The target is a quercetin dioxygenase-like cupin family protein from Rhizobium; cupins are built around a barrel of β-strands. The sequence used may be one domain of it.

Target sequence: MSDTNAENNLGWIDVLGPQIKPVTASTGDQSDYAILLGILGPNVVVPLHSHPDRETFYVLEGAVEGYSAGKWHQLGAGDAFDVAPNKAHAWRNVSARQAKMLIVTTNKMSAFFQEIGKPAGPKEPPTPDEVALFLSTAEAYGYTIAQPSENEAIGIHLS

The binder is a 64-residue miniprotein: a short N-terminal tail, then two long helices joined by a turn.

Starting design: QHPSFMLEGIALYRELKEIKKEMKREGPGEPPSPEVRERLERYEERYREFRERYRREIEREERQ

Structure prediction before any mutation:
Amino acid sequence: MSDTNAENNLGWIDVLGPQIKPVTASTGDQSDYAILLGILGPNVVVPLHSHPDRETFYVLEGAVEGYSAGKWHQLGAGDAFDVAPNKAHAWRNVSARQAKMLIVTTNKMSAFFQEIGKPAGPKEPPTPDEVALFLSTAEAYGYTIAQPSENEAIGIHLS
Amino acid sequence: QHPSFMLEGIALYRELKEIKKEMKREGPGEPPSPEVRERLERYEERYREFRERYRREIEREERQ
Repeated sequence: MSDTNAENNLGWIDVLGPQIKPVTASTGDQSDYAILLGILGPNVVVPLHSHPDRETFYVLEGAVEGYSAGKWHQLGAGDAFDVAPNKAHAWRNVSARQAKMLIVTTNKMSAFFQEIGKPAGPKEPPTPDEVALFLSTAEAYGYTIAQPSENEAIGIHLS
Repeated sequence: QHPSFMLEGIALYRELKEIKKEMKREGPGEPPSPEVRERLERYEERYREFRERYRREIEREERQ
């Protein structure tokens, strides 16, 4: 029994900080494009990571910082941030307002988010089981999560 | 100051994993050694502080 498209298309998922909403239906081809909406709430940080899936972000609302190629880029509504395959990148929202982005990537990346995510609801800190699922799924997908020292070097701190 | 809750969550998970490995090495039916007990108590305090910081940040966000 398959889920209805209306419920899936209206549902936001929480992916260990950011919220993601798939806009396009999966075609079954992992390399085909996927379009998603993303929200970074105030002070949300996405640590340094890389993956073969290309990702292009277009800021719809708010302001956000994207790290790539040795520096942080300041992005506002109308700005795009294009991440080539396997290029390390990170995100942070240092403002008091949420930032909303349109994301064009692959069905593989969309499936990754759906596999590690949970339906959006009252925000709760990540549990050890949620972290375990994230790490094992990232490994299975061939995704790289940078070490804490690499994040520290670009201003992303444990606490 | 840009702490990452995701990065901190990963660090906490890895520490918990290491503590559980050591408890298994010492004997699953045995009470933990004083060293492992102290490490577990520090972990629990760190995790509690992590949860409190996360909730305070969400409360700030909701006021905005």

Every structure and outcome here is computed, not measured, and only experiments could confirm any of it.

In the starting model, the binder's tail lies along the target's strands and nearby loops. Its His2 touches the target's Arg92 and Val94, while Ser4 rests on Val45 and pairs backbone to backbone with His157. Helix 1 presents Met6, Leu7, Ile10, Tyr13 and Leu16. Met6 reaches the target's Leu16, Pro47 and Phe134; Ile10 and Tyr13 lie against the target helix that carries Val131 and Leu135. Helix 2 crosses the target loop of Lys123, Glu124, Pro125 and Pro126, using Phe50, Arg51, Tyr54 and Arg55. Further along, Glu57 hydrogen-bonds to the target's Asn43, and Glu61 forms a salt bridge with Lys123. This is the first working design, and each mutant below is compared with the working design of its moment.

Quick sanity check on a double swap, leucine 16 to valine with tyrosine 54 to leucine: gain, loss, or wash?

Prediction: Loss, and a large one. The working design stays as it is. Leu16, on helix 1, touches the target's Pro128. Tyr54, on helix 2, covers Lys123, Glu124, Pro125 and Pro126 and hydrogen-bonds to the backbone of Glu124. For the mutant, the model finds no placement it can trust, so the new contacts can't be read. Both swaps shrink a side chain at the interface, which may contribute, but the pair can't be separated.

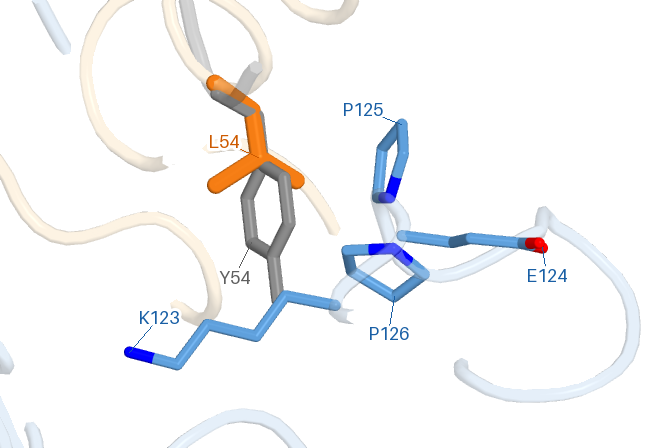
Tyrosine 54 to leucine, with the old side chain in gray, the new one in orange and the target's Lys123, Glu124, Pro125 and Pro126 in blue. Each close-up shows one of several predicted models, with close polar atoms joined by dashes; the text goes by what most predictions agree on, which may be fewer bonds.

Is the combination of arginine 14 to phenylalanine, glutamate 57 to aspartate and arginine 60 to methionine expected to increase the affinity of the binder for the target?

Prediction: No; a large decrease is expected, and the working design is kept. Before the swaps, Arg14 on helix 1 only grazes the target's Leu135, Arg60 on helix 2 has no lasting contact, and Glu57 hydrogen-bonds to Asn43. The mutant has no reliable modelled pose. Aspartate keeps glutamate's charge on a shorter side chain, so reach to Asn43 may suffer, but nothing here shows which swap does the damage.

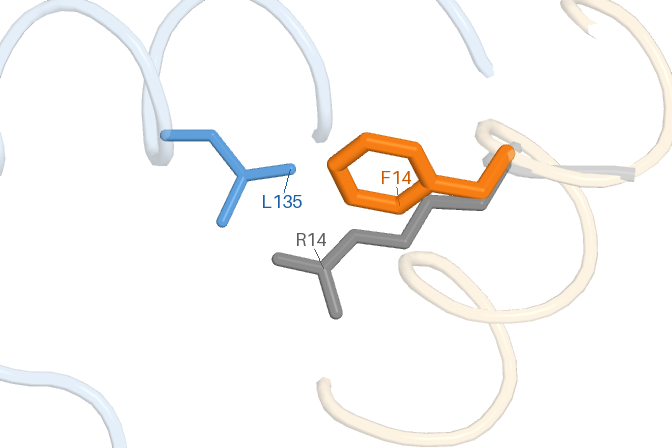
Arginine 14 to phenylalanine beside the target's Leu135, with the mutant laid onto the earlier design's pose.

Is alanine 11 to valine harmful or helpful to the complex with the target?

Prediction: Helpful. The mutant becomes the working design. Ala11, on helix 1, has only a slight brush with the target's Leu158, whereas Val11 settles against Pro148. Nearby, Phe5 now rests on Ser159, and the side chain of Glu8 hydrogen-bonds both to Ser159 and to its backbone. Since this is a single swap, the predicted gain belongs to it. A likely reason is that valine's larger nonpolar side chain fills space that alanine leaves open.

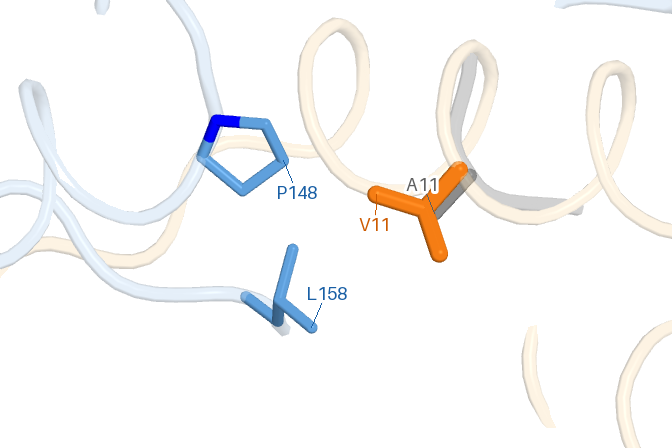
Alanine 11 to valine, shown with the target's Pro148 and Leu158.

How is the thermodynamic favourability of binding affected by a triple swap: phenylalanine 5 to valine, glutamate 8 to histidine and isoleucine 58 to glutamine?

Prediction: It goes down, and the working design holds. On helix 1, Phe5 leaves Ser159 and its valine replacement touches Pro126 instead. Glu8 loses its hydrogen bonds to Ser159; His8 makes one to the backbone of Leu158. On helix 2, position 58 stays against Lys123 with either side chain. Elsewhere, Tyr54 and Glu57 lose their hydrogen bonds to the target. The lost polar contacts plausibly outweigh the new ones, though the three swaps share the result.

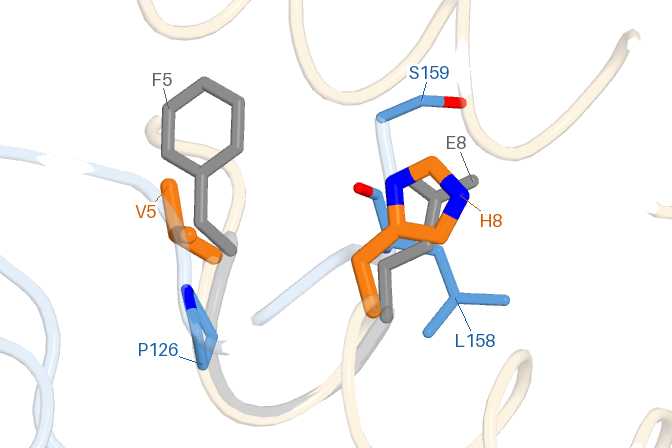
Glutamate 8 to histidine and phenylalanine 5 to valine, with the target's Pro126, Leu158 and Ser159.

Is binding to the target enhanced by the variant carrying tyrosine 13 to valine, arginine 53 to phenylalanine and isoleucine 58 to glutamate?

Prediction: No, greatly diminished; the working design is unchanged. Tyr13 sits mid-interface on helix 1, spanning the target's Pro128, Val131, Ala132 and Leu135. On helix 2, Arg53 lies on Ser159 and Ile58 on Lys123. With all three replaced, the modelled pose is too uncertain to interpret. Valine is much smaller than tyrosine and probably can't cover the same four residues, but the other two swaps may matter as well.

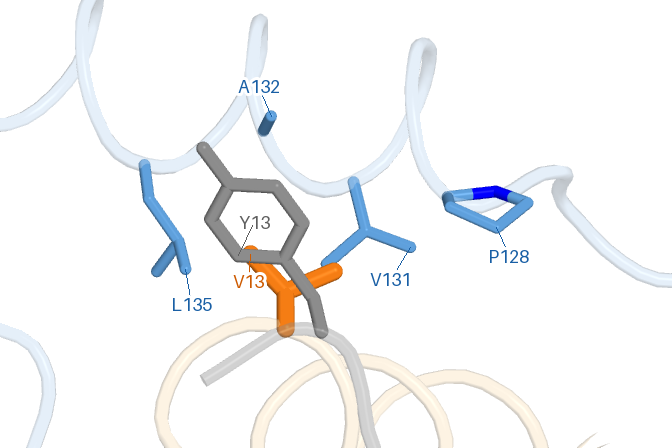
Tyrosine 13 to valine, facing the target's Pro128, Val131, Ala132 and Leu135.

In the computational model, does the set of histidine 2 to glutamine, leucine 7 to methionine and phenylalanine 50 to tryptophan tighten or loosen the complex with the target?

Prediction: It loosens the complex by a wide margin, so the working design remains. The new side chains are hardly idle. In the tail, Gln2 reaches Val45 and Arg92 and hydrogen-bonds to the backbone of Asn43. Met7 on helix 1 touches more target residues than Leu7 did, though it gives up Pro47. Trp50 on helix 2 holds the same two prolines, 125 and 126, as Phe50. Meanwhile, Ile10 loses Val131, Arg53 loses Ser159 and Tyr54 loses Lys123. These losses may count, but the contacts alone don't account for so large a drop.

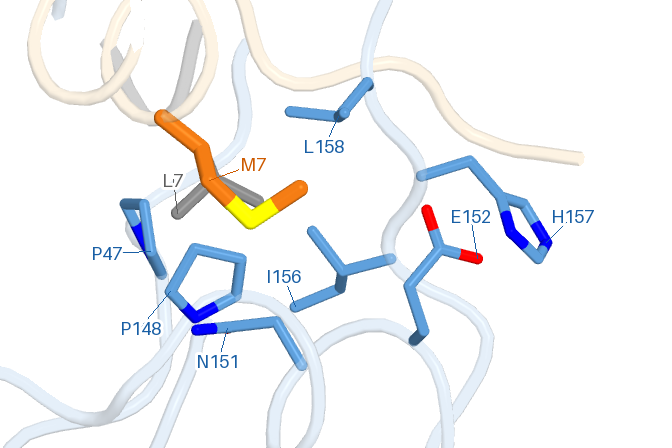
Leucine 7 to methionine, among the target's Pro47, Pro148, Asn151, Glu152, Ile156, His157 and Leu158.

Quick sanity check on histidine 2 to leucine together with tyrosine 47 to tryptophan: gain, loss, or wash?

Prediction: Loss, again large, and the working design carries on. Leu2 in the tail touches Asn43, Val45, Arg92 and Val94, where His2 met only Val94. On helix 2, Trp47 adds the target's Thr127 to Pro128. New hydrogen bonds also appear from Arg14 and Arg51. Against that, Ile10 loses Val131, Tyr13 loses Pro128 and Phe50 loses Pro125. The tally of contacts doesn't explain the result; it does show that more contacts need not mean stronger predicted binding.

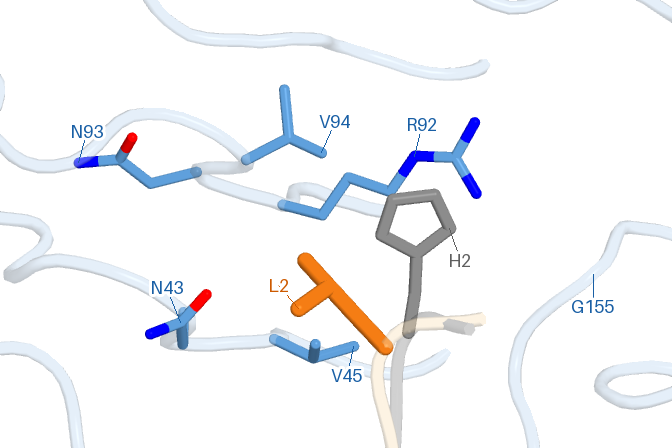
Histidine 2 to leucine, near the target's Asn43, Val45, Arg92, Asn93, Val94 and Gly155.

Is tyrosine 54 to asparagine expected to increase the affinity of the binder for the target?

Prediction: No; a large decrease is expected, and the working design stands. Tyr54 on helix 2 covers the target's Lys123, Glu124 and Pro125 and hydrogen-bonds to the backbone of Glu124. Asn54 keeps only Pro125. The disturbance spreads, with His2 leaving Val94 and Phe5 leaving Ser159. This swap is made alone, so the loss is its own. Asparagine is small and polar, and probably can't replace the broad cover of an aromatic ring.

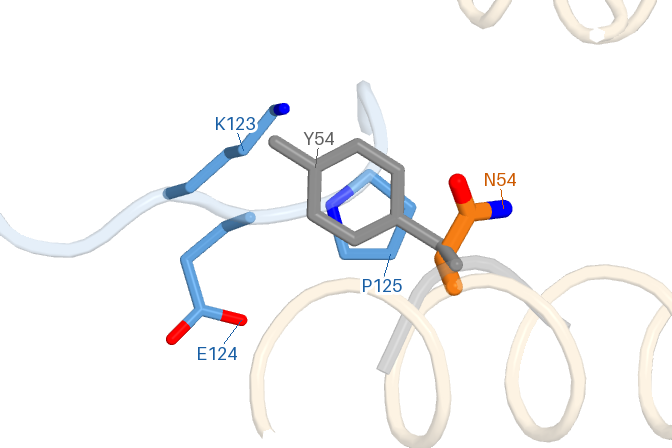
Tyrosine 54 to asparagine, with the target's Lys123, Glu124 and Pro125.

Is the pair tyrosine 54 to phenylalanine and glutamate 57 to glutamine harmful or helpful to the complex with the target?

Prediction: Helpful, and both swaps enter the working design. Phe54 holds the same target residues as Tyr54, namely Lys123, Glu124 and Pro125, but without the hydrogen bond to the backbone of Glu124. Gln57, also on helix 2, rests on Asn43 instead of hydrogen-bonding to it, while Glu61 picks up a hydrogen bond to that same asparagine. The ring at position 54 appears to matter more than its hydroxyl group. How the two swaps divide the gain is unknown.

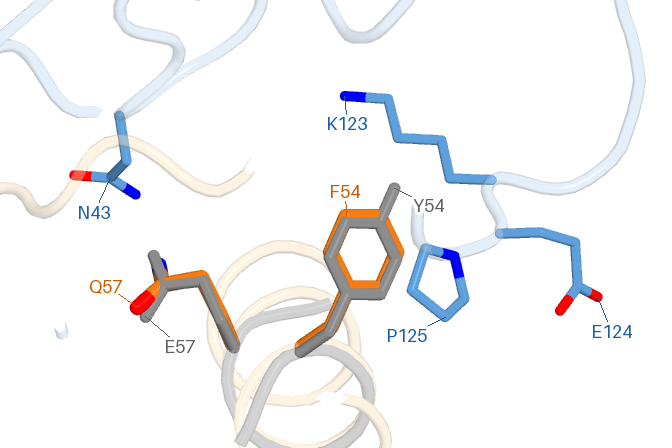
Tyrosine 54 to phenylalanine and glutamate 57 to glutamine, with the target's Asn43, Lys123, Glu124 and Pro125.

How is the thermodynamic favourability of binding affected by phenylalanine 5 to isoleucine?

Prediction: It goes down sharply, and the working design is retained. At the start of helix 1, Phe5 now makes only light contact with the target's Pro126, and Ile5 touches that proline more firmly. Even so, Glu8 loses its hydrogen bond to the backbone of Ser159, and Glu61 loses the one to Asn43. The single swap is responsible for the predicted loss. Isoleucine is nonpolar too, so what is missing may be the aromatic ring, although the local contacts don't prove it.

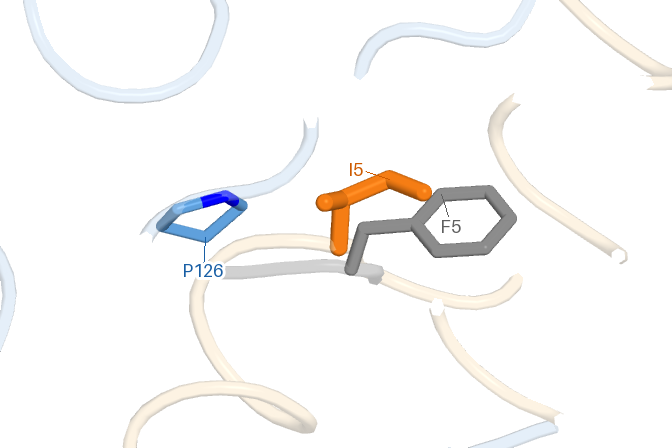
Phenylalanine 5 to isoleucine, beside the target's Pro126.

Is binding to the target enhanced by the variant with proline 3 to serine, methionine 6 to glutamine and phenylalanine 50 to aspartate?

Prediction: No, strongly diminished; the working design does not change. In the tail, Ser3 stays on the target's Ser159 as Pro3 did. Gln6 on helix 1 keeps Leu16 and Pro47, gains a hydrogen bond to the backbone of Leu16, and loses Phe134. Asp50 on helix 2 has only faint contact with Pro125 and Ser159, where Phe50 lay against Pro125 and Pro126. Putting a charge where a nonpolar ring met two prolines is a probable cost, but the swaps can't be judged separately.

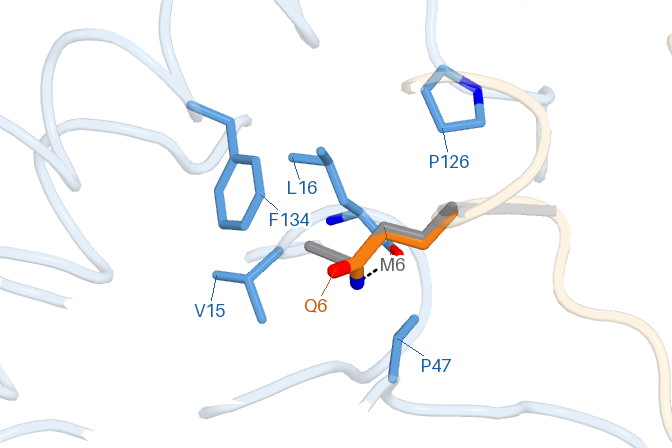
Methionine 6 to glutamine, around the target's Val15, Leu16, Pro47, Pro126 and Phe134.

In the computational model, does the trio of glutamate 8 to alanine, tyrosine 47 to arginine and glutamate 61 to histidine tighten or loosen the complex with the target?

Prediction: It loosens the complex, and the working design is kept. Ala8 on helix 1 gives up both hydrogen bonds to Ser159 and merely skims Leu158. On helix 2, Arg47 stays on Pro128 and adds a hydrogen bond to the backbone of Pro126. His61 still rests on Pro42 but no longer hydrogen-bonds to Asn43. The net loss of polar contacts fits the prediction, without showing which swap costs most.

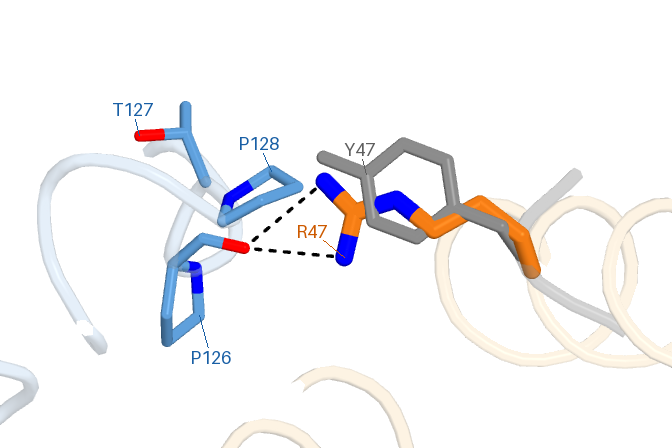
Tyrosine 47 to arginine, with the target's Pro126, Thr127 and Pro128.

Quick sanity check on histidine 2 to proline, arginine 55 to tyrosine and glutamate 61 to asparagine: gain, loss, or wash?

Prediction: Gain, and all three swaps join the working design. In the tail, Pro2 gives up a hydrogen bond to Asn43 but touches Val45 as well as Asn43 and Val94, and neighbouring Gln1 hydrogen-bonds to Arg92. On helix 2, Tyr55 trades Arg55's salt bridge with Glu124 for a hydrogen bond to it, and adds contact with Pro125. Asn61 keeps both Pro42 and the hydrogen bond to Asn43, and gains one to the backbone of Pro42. The added contacts plausibly repay the lost salt bridge, but the credit is shared.

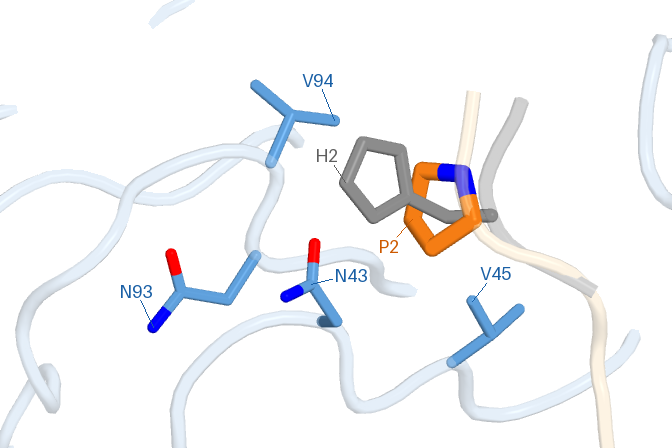
Histidine 2 to proline, with the target's Asn43, Val45, Asn93 and Val94.

Is phenylalanine 50 to asparagine with phenylalanine 54 to methionine expected to increase the affinity of the binder for the target?

Prediction: No; a large decrease is expected, and the working design persists. Phe50 and Phe54 sit one turn apart on helix 2, together covering the target's Lys123, Glu124, Pro125 and Pro126. In the mutant, neither replacement keeps a lasting contact with the target, and the whole binder shifts. Gln1 and Glu8 lose hydrogen bonds too. Removing two aromatic rings at once probably strips helix 2 of much of its nonpolar grip.

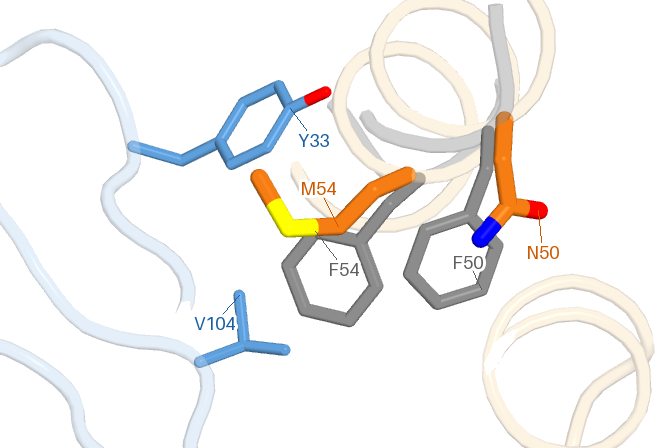
Phenylalanine 54 to methionine and phenylalanine 50 to asparagine, with the old binder laid onto the new pose and the target's Tyr33 and Val104 drawn.

Is the set of lysine 17 to valine, glutamate 35 to alanine and isoleucine 58 to glutamine harmful or helpful to the complex with the target?

Prediction: Neither; roughly neutral, so the working design is left alone. Lys17 on helix 1 and Glu35 on helix 2 have no lasting contact with the target, before or after. Gln58 on helix 2 rests on Lys123 just as Ile58 did. With the interface contacts at these positions unchanged, a flat result is unsurprising.

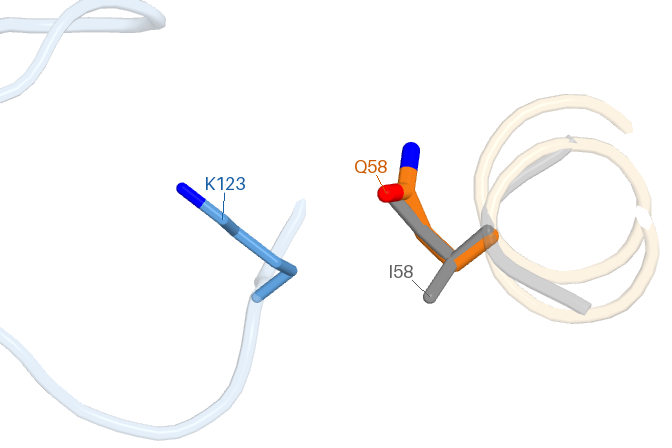
Isoleucine 58 to glutamine, against the target's Lys123.

How is the thermodynamic favourability of binding affected by methionine 6 to leucine plus glycine 9 to alanine?

Prediction: It is essentially unaffected, and the working design is not replaced. Leu6 on helix 1 touches the same target residues as Met6: Leu16, Pro47 and Phe134. One turn on, Gly9 just meets Val131, while Ala9 sits against Pro126. Leu7 loses Pro47 and Glu8 loses its contact with Ser159's side chain. Leucine and methionine are both nonpolar and similar in size, which may be why position 6 tolerates the exchange.

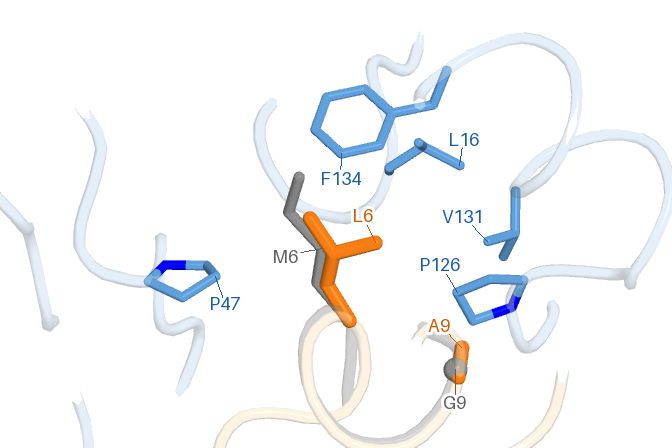
Methionine 6 to leucine and glycine 9 to alanine, with the target's Leu16, Pro47, Pro126, Val131 and Phe134.

Is binding to the target enhanced by the variant with serine 4 to arginine, phenylalanine 50 to asparagine and phenylalanine 54 to isoleucine?

Prediction: No, heavily diminished. In the working design, Ser4 in the tail rests on Val45 and pairs with His157 through the backbone, while Phe50 and Phe54 cover the target's 123 to 126 loop. The mutant yields no dependable pose, so its contacts can't be compared. Losing both rings again is a plausible cause, but a bulky, charged arginine in the tail may also contribute.

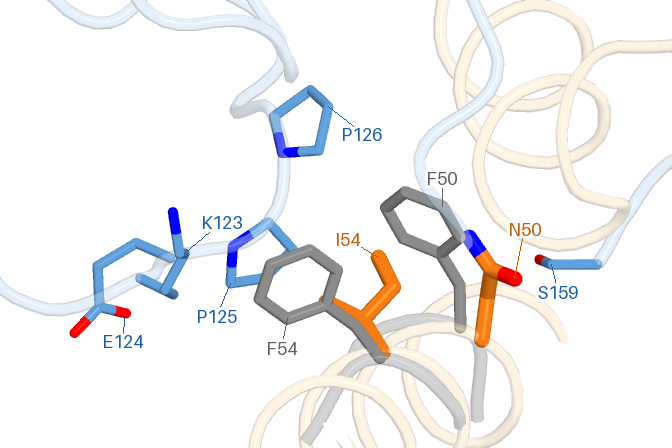
Phenylalanine 54 to isoleucine and phenylalanine 50 to asparagine, laid onto the earlier design's pose, with the target's Lys123, Glu124, Pro125, Pro126 and Ser159.

The working design after the histidine 2, arginine 55 and glutamate 61 swaps is therefore the best overall. It is predicted to be far better than the starting design, and its modelled interface is confident. It differs from the start by proline 2, valine 11, phenylalanine 54, tyrosine 55, glutamine 57 and asparagine 61.

Final design: QPPSFMLEGIVLYRELKEIKKEMKREGPGEPPSPEVRERLERYEERYREFRERFYRQIERNERQ

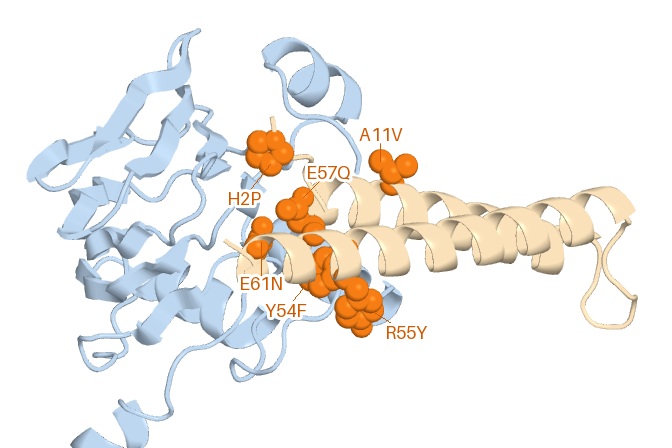
The whole final complex, with the target in pale blue, the binder in pale orange and the side chains that differ from the start as orange spheres.

What does this target want from a binder? For its loop from Lys123 to Pro126, the predictions favor an aromatic side chain at binder position 54. Phenylalanine serves there without tyrosine's hydroxyl, asparagine alone is very costly, and leucine, methionine and isoleucine all appear in mutants that fare badly. Phenylalanine 50 looks worth keeping beside it, though every swap tried there came with others. Position 5 also favors phenylalanine: isoleucine alone costs a great deal.

Along the rest of helix 1, the predictions favor nonpolar contact. Valine 11 is a clear gain by itself, and position 6 accepts methionine or leucine. Tyrosine 13 spans four target residues and is best left in place, though its replacement was never tested alone. Glutamate 8 supplies hydrogen bonds to Ser159, and both mutants that replace it are predicted to be worse, again alongside other swaps.

At the edges, polar side chains that can meet Asn43 and Pro42 suit the end of helix 2, as glutamine 57 and asparagine 61 do, and proline suits position 2 within its winning combination. Position 58 tolerates glutamine in one mutant, and positions 17 and 35, away from the target, seem free to vary. What the predictions advise against is trading the aromatic side chains of helix 2 for small, polar or charged ones, or judging a swap by its number of contacts alone.